# Recognition of a DUF4160 protein by a helical minibinder

The target, a bacterial DUF4160 domain-containing protein: MPTVFQDGPYSFVFFSSDQGEPPHIHVKRERQIAKFWLNPTSLAKNRGFKEHELNEIGRLVVKHQKPLLEAWHDYFGS

The starting binder, 87 residues long: MNVDVEKLKKDFRAKTFASAEDMMADGFRIIREAGKYLSEDEIAQVEFLFEDKAERFAETMSPREAIEEGFDKAIELVRELLEAKAQ

Modelled complex:
Amino acid sequence: MPTVFQDGPYSFVFFSSDQGEPPHIHVKRERQIAKFWLNPTSLAKNRGFKEHELNEIGRLVVKHQKPLLEAWHDYFGS
Amino acid sequence: MNVDVEKLKKDFRAKTFASAEDMMADGFRIIREAGKYLSEDEIAQVEFLFEDKAERFAETMSPREAIEEGFDKAIELVRELLEAKAQ
Repeated sequence: MPTVFQDGPYSFVFFSSDQGEPPHIHVKRERQIAKFWLNPTSLAKNRGFKEHELNEIGRLVVKHQKPLLEAWHDYFGS
Repeated sequence: MNVDVEKLKKDFRAKTFASAEDMMADGFRIIREAGKYLSEDEIAQVEFLFEDKAERFAETMSPREAIEEGFDKAIELVRELLEAKAQ
């Protein structure tokens, strides 16, 4: 499972089973995980993050959207 | 730490459940047993995947079929994570 990068306490990772879905990123901190679509950016699923944390993560996903999309296409075989 | 994912998939699909909730609960139980050497963070990741895939698949198939497909993805992730730990 590649960690794409770390920003503050959050790890941005791809799951290998993600192939075939629209581009997205998983954001992890300890046991908390959220899934965000990348095109356009929106929350898909949250497990354990509080609303304020999701707002912070959402801003980070928007900030990193372009490199995350590039990494997605590189990892999943485009 | 070998996991026979094909046997686990086959056995899960062969079971009878009174509800989708019971089927999900049994899937979680199997995931935790098969993943007993994974960290709690890794187990959380597998459980997240199971729920997410089951919900996604349910958009286009029956609840039972969606849970079966989600379980397949989840148990493959258990194997992948265990293999990574063996490296």

The site centers on target strands bearing H26, I33, A34 and the basic residues K28, K35, K45 and R47. Around them lie the target's aromatic F15 and W37, a polar stretch containing S17, D18 and E21, and a loop with E30 and R31. The binder meets this surface mainly through helix 3, with some help from helix 4.

All structures and effects on binding here are computed from a model's assessment of the interface, not measured. Each design is made from, and compared with, the best so far, called the reference.

## E40W + F48V + E51Q

With E40W + F48V + E51Q, computed binding goes down sharply. In the reference, binder F48 lies across the target strands, E40 meets target R31, and E51 grazes target K45. The variant cannot be placed reliably on the target. Losing the broad phenyl ring is a plausible cause, though the mutations are not tested separately.

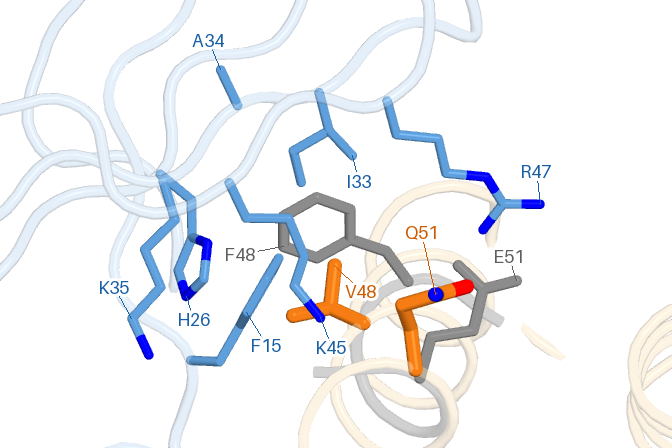
F48V and E51Q near target H26, I33, K45 and R47, with old side chains gray, new ones orange and target residues blue. Here and below, any dashes link polar atoms that lie close in one sampled model; the description keeps to bonds found in a majority of the models.

## E65A

E65A leaves predicted binding about the same. Neither glutamate nor alanine at this helix 4 position keeps a contact with the target, and the mutation is not carried forward.

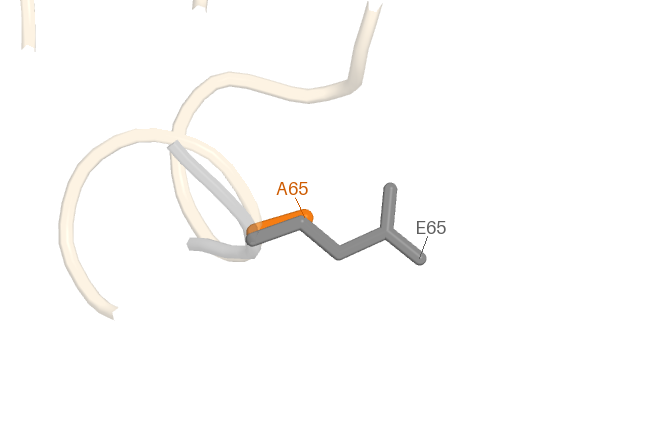
E65A, with no target residue near enough to draw.

## F48I + K53V + E55K

Predicted binding is much weaker with F48I + K53V + E55K, and no dependable binding geometry emerges. Besides removing the ring, these helix 3 mutations give up the salt bridges from K53 to target E21 and from E55 to target K45. A lysine at 55 might also repel its former partner.

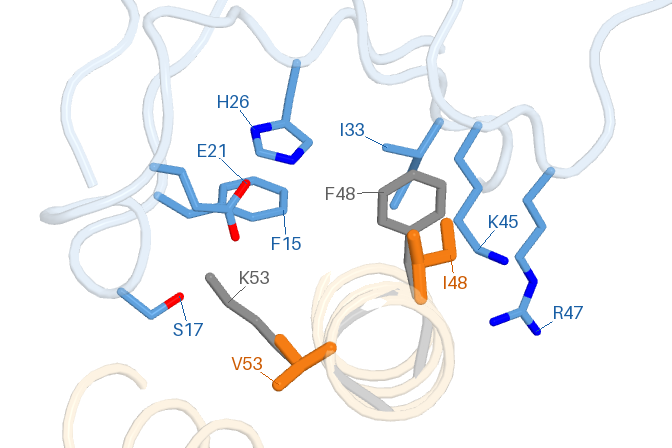
F48I and K53V laid onto the reference pose, near target S17, E21, H26 and I33.

## E47Y + D52Y + R56V

E47Y + D52Y + R56V is computed to be highly unfavorable. In the reference, binder E47 and D52 pair with target R47 and K35, while R56 rests against target W37. Placement becomes uncertain even with binder F48 intact, which suggests that the ring needs support from its neighbors on helix 3.

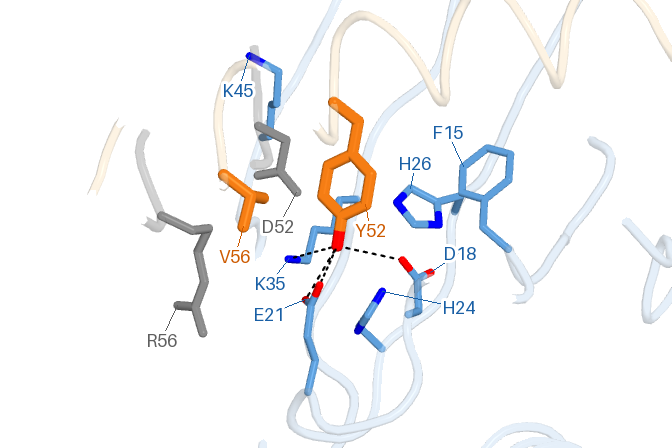
D52Y and R56V beside target E21, H26, K35 and K45.

## F48M

F48M alone sends computed binding far down. Phenylalanine touches target H26, I33, A34, K35, K45 and R47, whereas the methionine variant finds no clear seat. Methionine is also hydrophobic, so the position appears to need something more, probably a flat, rigid ring.

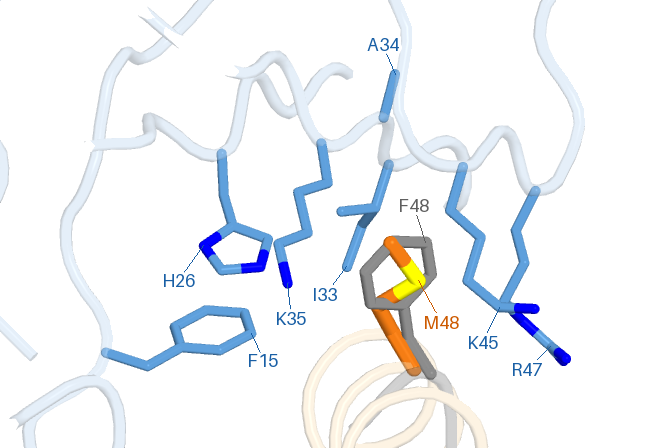
F48M among target H26, I33, A34, K35, K45 and R47.

## E21K + D41E + R56Y

Predicted binding is stronger with the binder mutations E21K + D41E + R56Y, and this design becomes the reference. Binder position 21, on helix 2, makes no lasting contact before or after, and either acid at 41 touches target E30. At 56, arginine meets target W37 but sits near the like charge of K35, while tyrosine lies against target E21 and P22. Relief of that repulsion may explain the gain, although R56Y is not isolated.

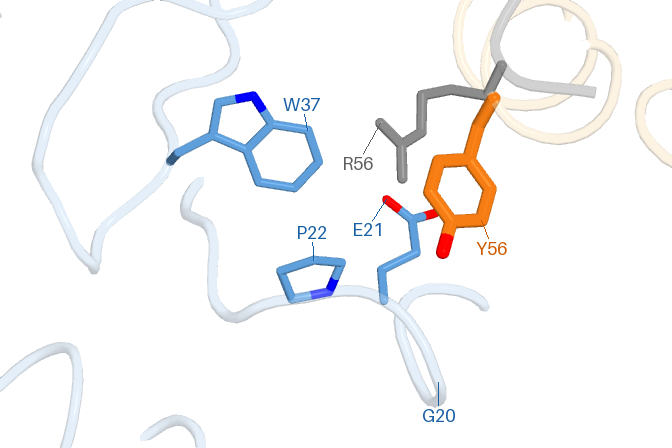
R56Y beside target G20, E21, P22 and W37.

## L77H

Computed binding goes up with L77H, which is carried forward. Leucine at this helix 4 position reaches only target M1, but histidine also reaches F15, perhaps through a favorable meeting of rings. Elsewhere, binder Y56 gains target W37, and binder Q45 trades target K28 for F15.

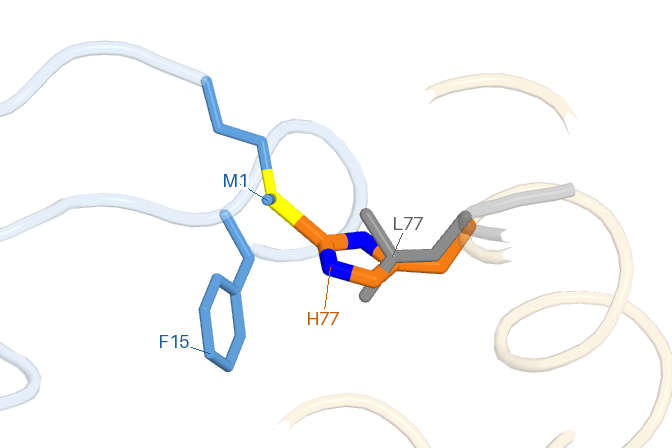
L77H next to target M1 and F15.

## E47T + K73L + E80N

E47T + K73L + E80N is computed to be unfavorable. Binder T47 hydrogen-bonds to target R47 where glutamate forms a salt bridge. On helix 4, L73 still touches target S17, but N80 loses the hydrogen bond to target S16. Either missing carboxylate could account for the decline.

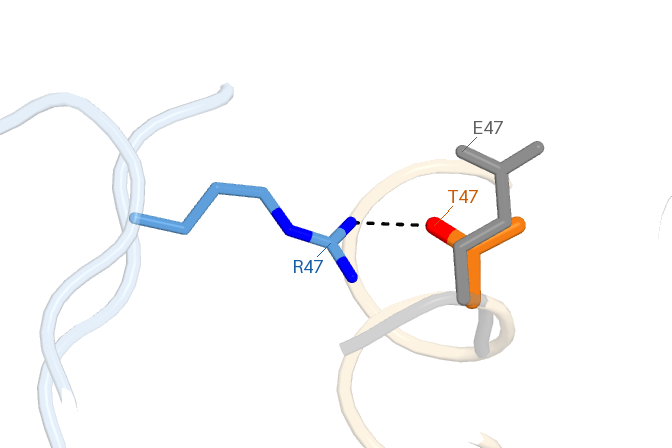
E47T facing target R47.

## E51F + K53A + H77T

With E51F + K53A + H77T, predicted binding is far weaker, and the binder's position becomes uncertain. In the reference, E51 pairs with target K45, K53 bridges target D18 and E21, and H77 covers target M1 and F15. The replacements cannot form those ion pairs, and threonine has less reach than histidine, so the cost may be shared.

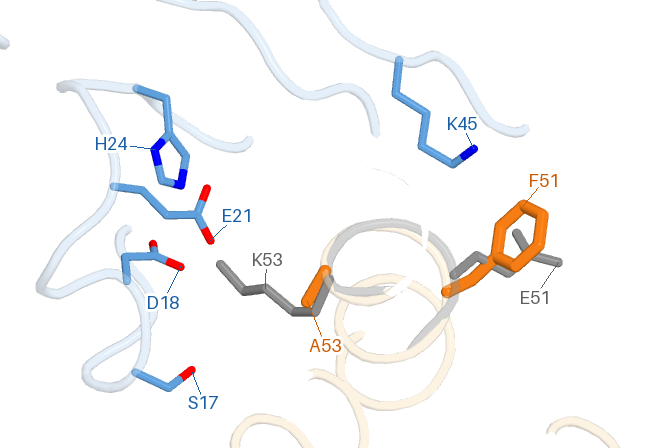
K53A and E51F near target S17, D18, E21 and K45.

## E41M + E47S + E55L

Computed binding drops steeply with E41M + E47S + E55L. Binder M41 stays against target E30, but S47 loses target R47, and L55 only brushes target K45. Contacts from binder A44 to target R31 and from Y56 to target W37 also disappear. The lost salt bridges are a likely cause, given how basic this face of the target is.

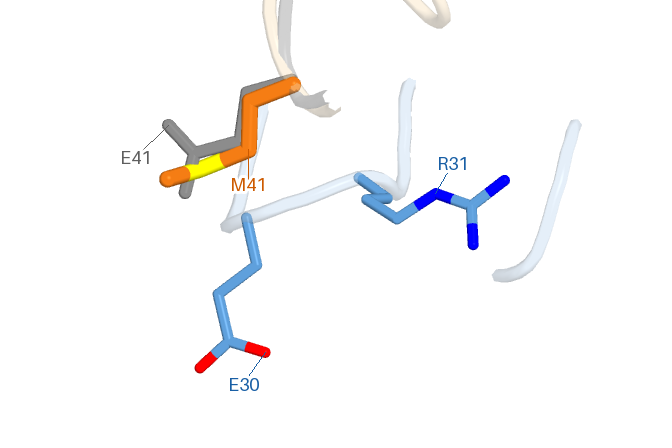
E41M beside target E30 and R31.

## F48M on the current reference

In this background, F48M is computed to be strongly unfavorable. The binder now holds its place, and methionine touches the same target residues as phenylalanine, though binder Y56 loses target W37. Having the same neighbors evidently does not ensure the same fit: a flexible chain probably covers the strands less well than a ring.

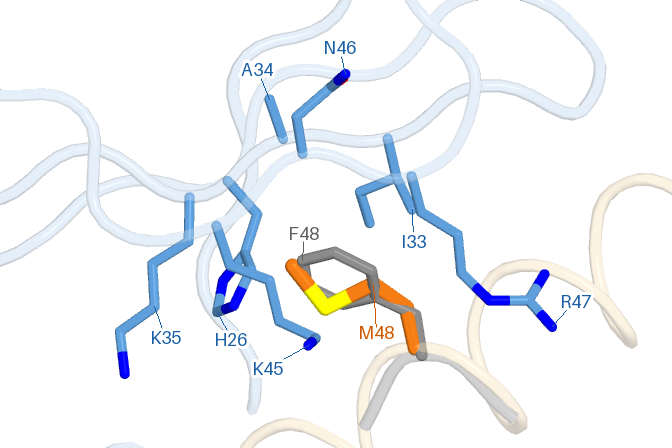
F48M against target H26, I33, K35, K45 and R47.

## L49V

L49V makes predicted binding stronger and enters the reference. Both side chains contact target F15 from helix 3, and binder Q45 regains contact with target K28. The smaller valine may let the helix settle more comfortably, but the contacts change too little to establish why.

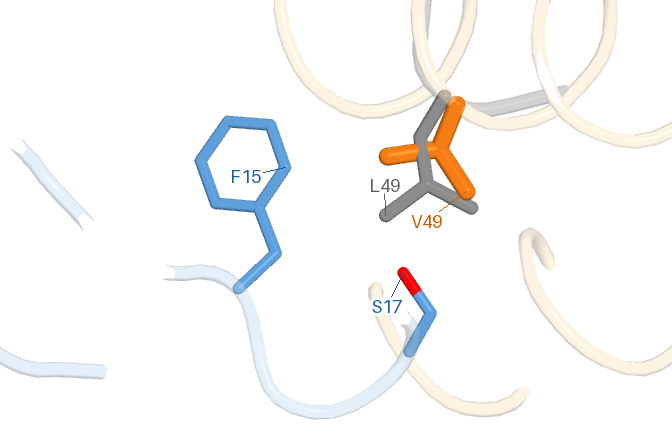
L49V near target F15 and S17.

## D52Y

Computed binding goes far down with D52Y. Aspartate forms a salt bridge with target K35. Tyrosine gives this up while reaching target F15 and hydrogen-bonding to target D18 and H26, and binder E51 loses its own salt bridge to target K45. Charge pairing here seems to be worth more than the added contacts of a bulky ring.

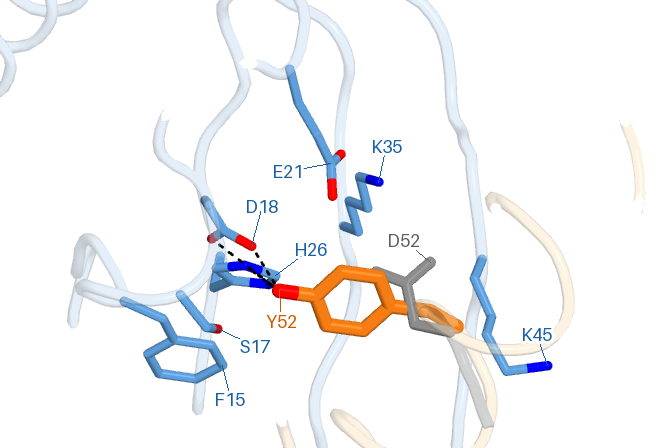
D52Y among target F15, D18, H26, K35 and K45.

## E40D

E40D is computed to be roughly neutral and is not kept. The shorter acid preserves the salt bridge to target R31 and also rests against it, so this end of helix 3 appears to accept either length.

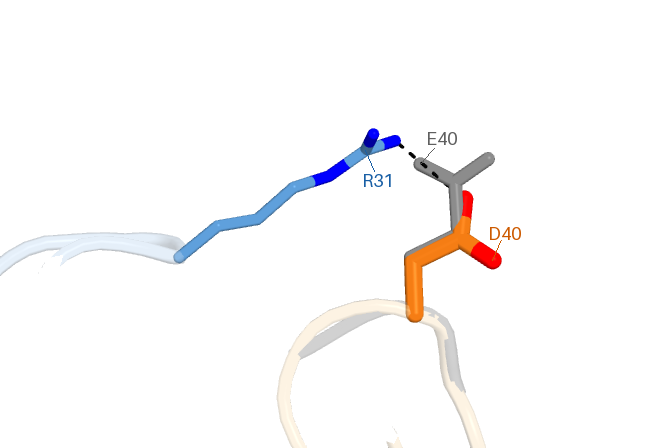
E40D facing target R31.

## E40D + V49T + E80A

Predicted binding is much weaker for E40D + V49T + E80A. Binder D40 still pairs with target R31, but T49 only skims target F15 and S17, and A80 loses the hydrogen bond to target S16. Since E40D alone is neutral, the loss probably comes from putting a hydroxyl beside the target's phenyl ring, from removing the acid at 80, or from both.

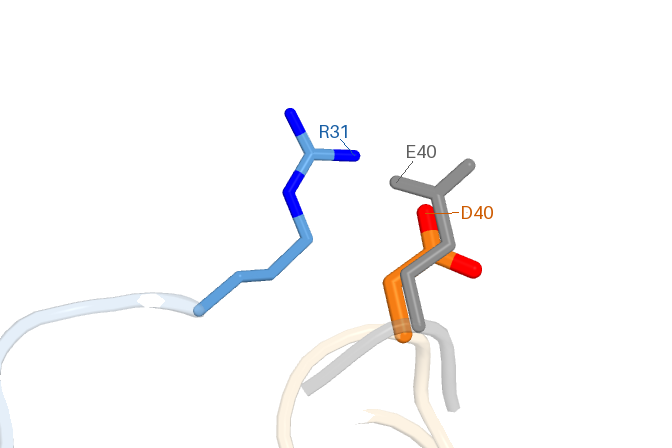
E40D beside target R31.

## K53L

With K53L, computed binding goes down. Lysine lies along target S17 and forms salt bridges with target D18 and E21, whereas leucine makes only glancing contact with this stretch. The attraction to those acids apparently outweighs the lysine's closeness to the like charge of target K35.

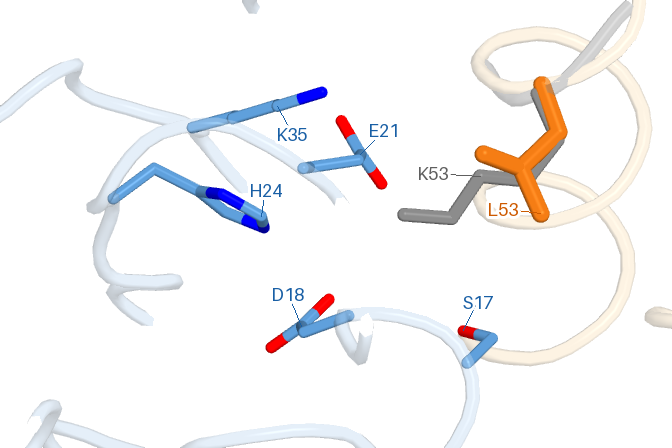
K53L near target S17, D18, E21 and K35.

## E41D

Predicted binding is essentially unchanged by the reversion E41D, so the reference keeps glutamate. Both acids touch target E30. This suggests that D41E contributed little to the earlier gain made together with E21K and R56Y.

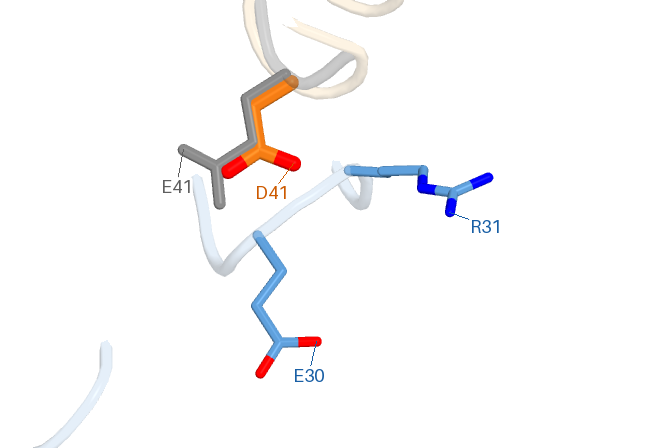
E41D next to target E30 and R31.

## E41D + Q45L + Y56F

E41D + Q45L + Y56F is computed to be very unfavorable. Binder D41 keeps target E30, and F56 keeps target E21, P22 and W37. Binder L45 retains target F15 and I33 but exchanges K28 for M1, while binder H77 gains a hydrogen bond to target S17. With E41D neutral alone, suspicion falls on the missing glutamine amide or tyrosine hydroxyl, though the contacts do not explain so large a drop.

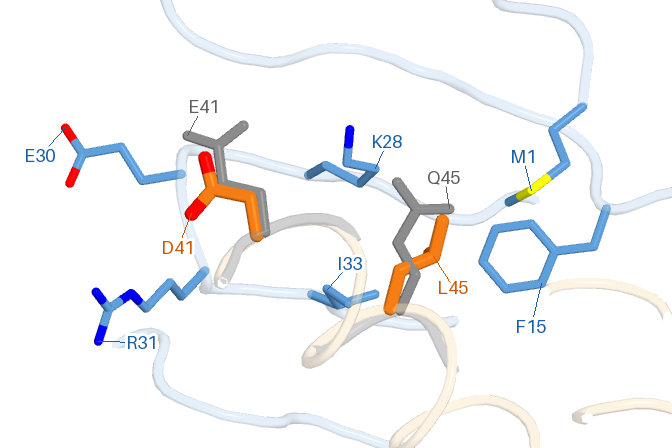
Q45L and E41D near target M1, F15, K28, E30 and I33.

## The final design

The best design carries E21K + D41E + L49V + R56Y + L77H. Its interface is modelled with confidence, and its predicted binding is far stronger than that of the starting binder.

Its sequence: MNVDVEKLKKDFRAKTFASAKDMMADGFRIIREAGKYLSEEEIAQVEFVFEDKAEYFAETMSPREAIEEGFDKAIEHVRELLEAKAQ

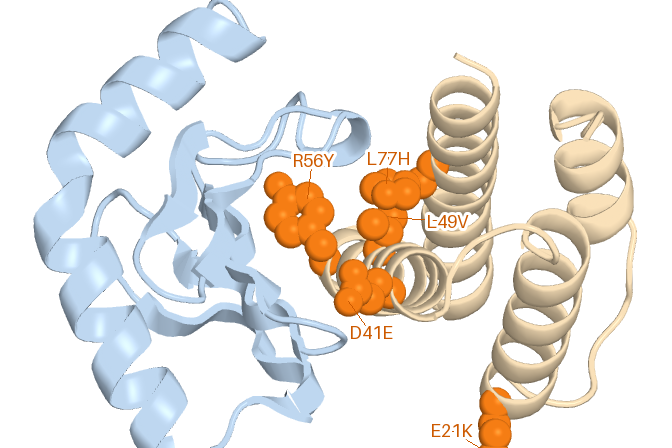
The whole final complex, with the target pale blue, the binder pale orange and side chains that differ from the start as orange spheres.

## What this target wants from a binder

The predictions favor a helix that lays phenylalanine 48 across the target strands and flanks it with matching charges. Binder acids at 40, 47 and 52 meet target R31, R47 and K35, respectively, and those at 51 and 55 meet target K45. A lysine at 53 answers target D18 and E21. Single mutations support the choices at 48, 52 and 53, while the need for the other acids is inferred from contacts and combined changes.

Around target F15, the predictions prefer valine at binder position 49 and histidine at 77 to leucine at either. With less certainty, they also favor glutamine at 45, tyrosine at 56 against target P22 and W37, and glutamate at 80 toward target S16. Binder positions 40 and 41 accept either acid, and 65 tolerates alanine.

The computed results argue against a nonaromatic residue at 48 and against trading paired charges for hydrophobic or bulky side chains, even when the replacement touches more of the target.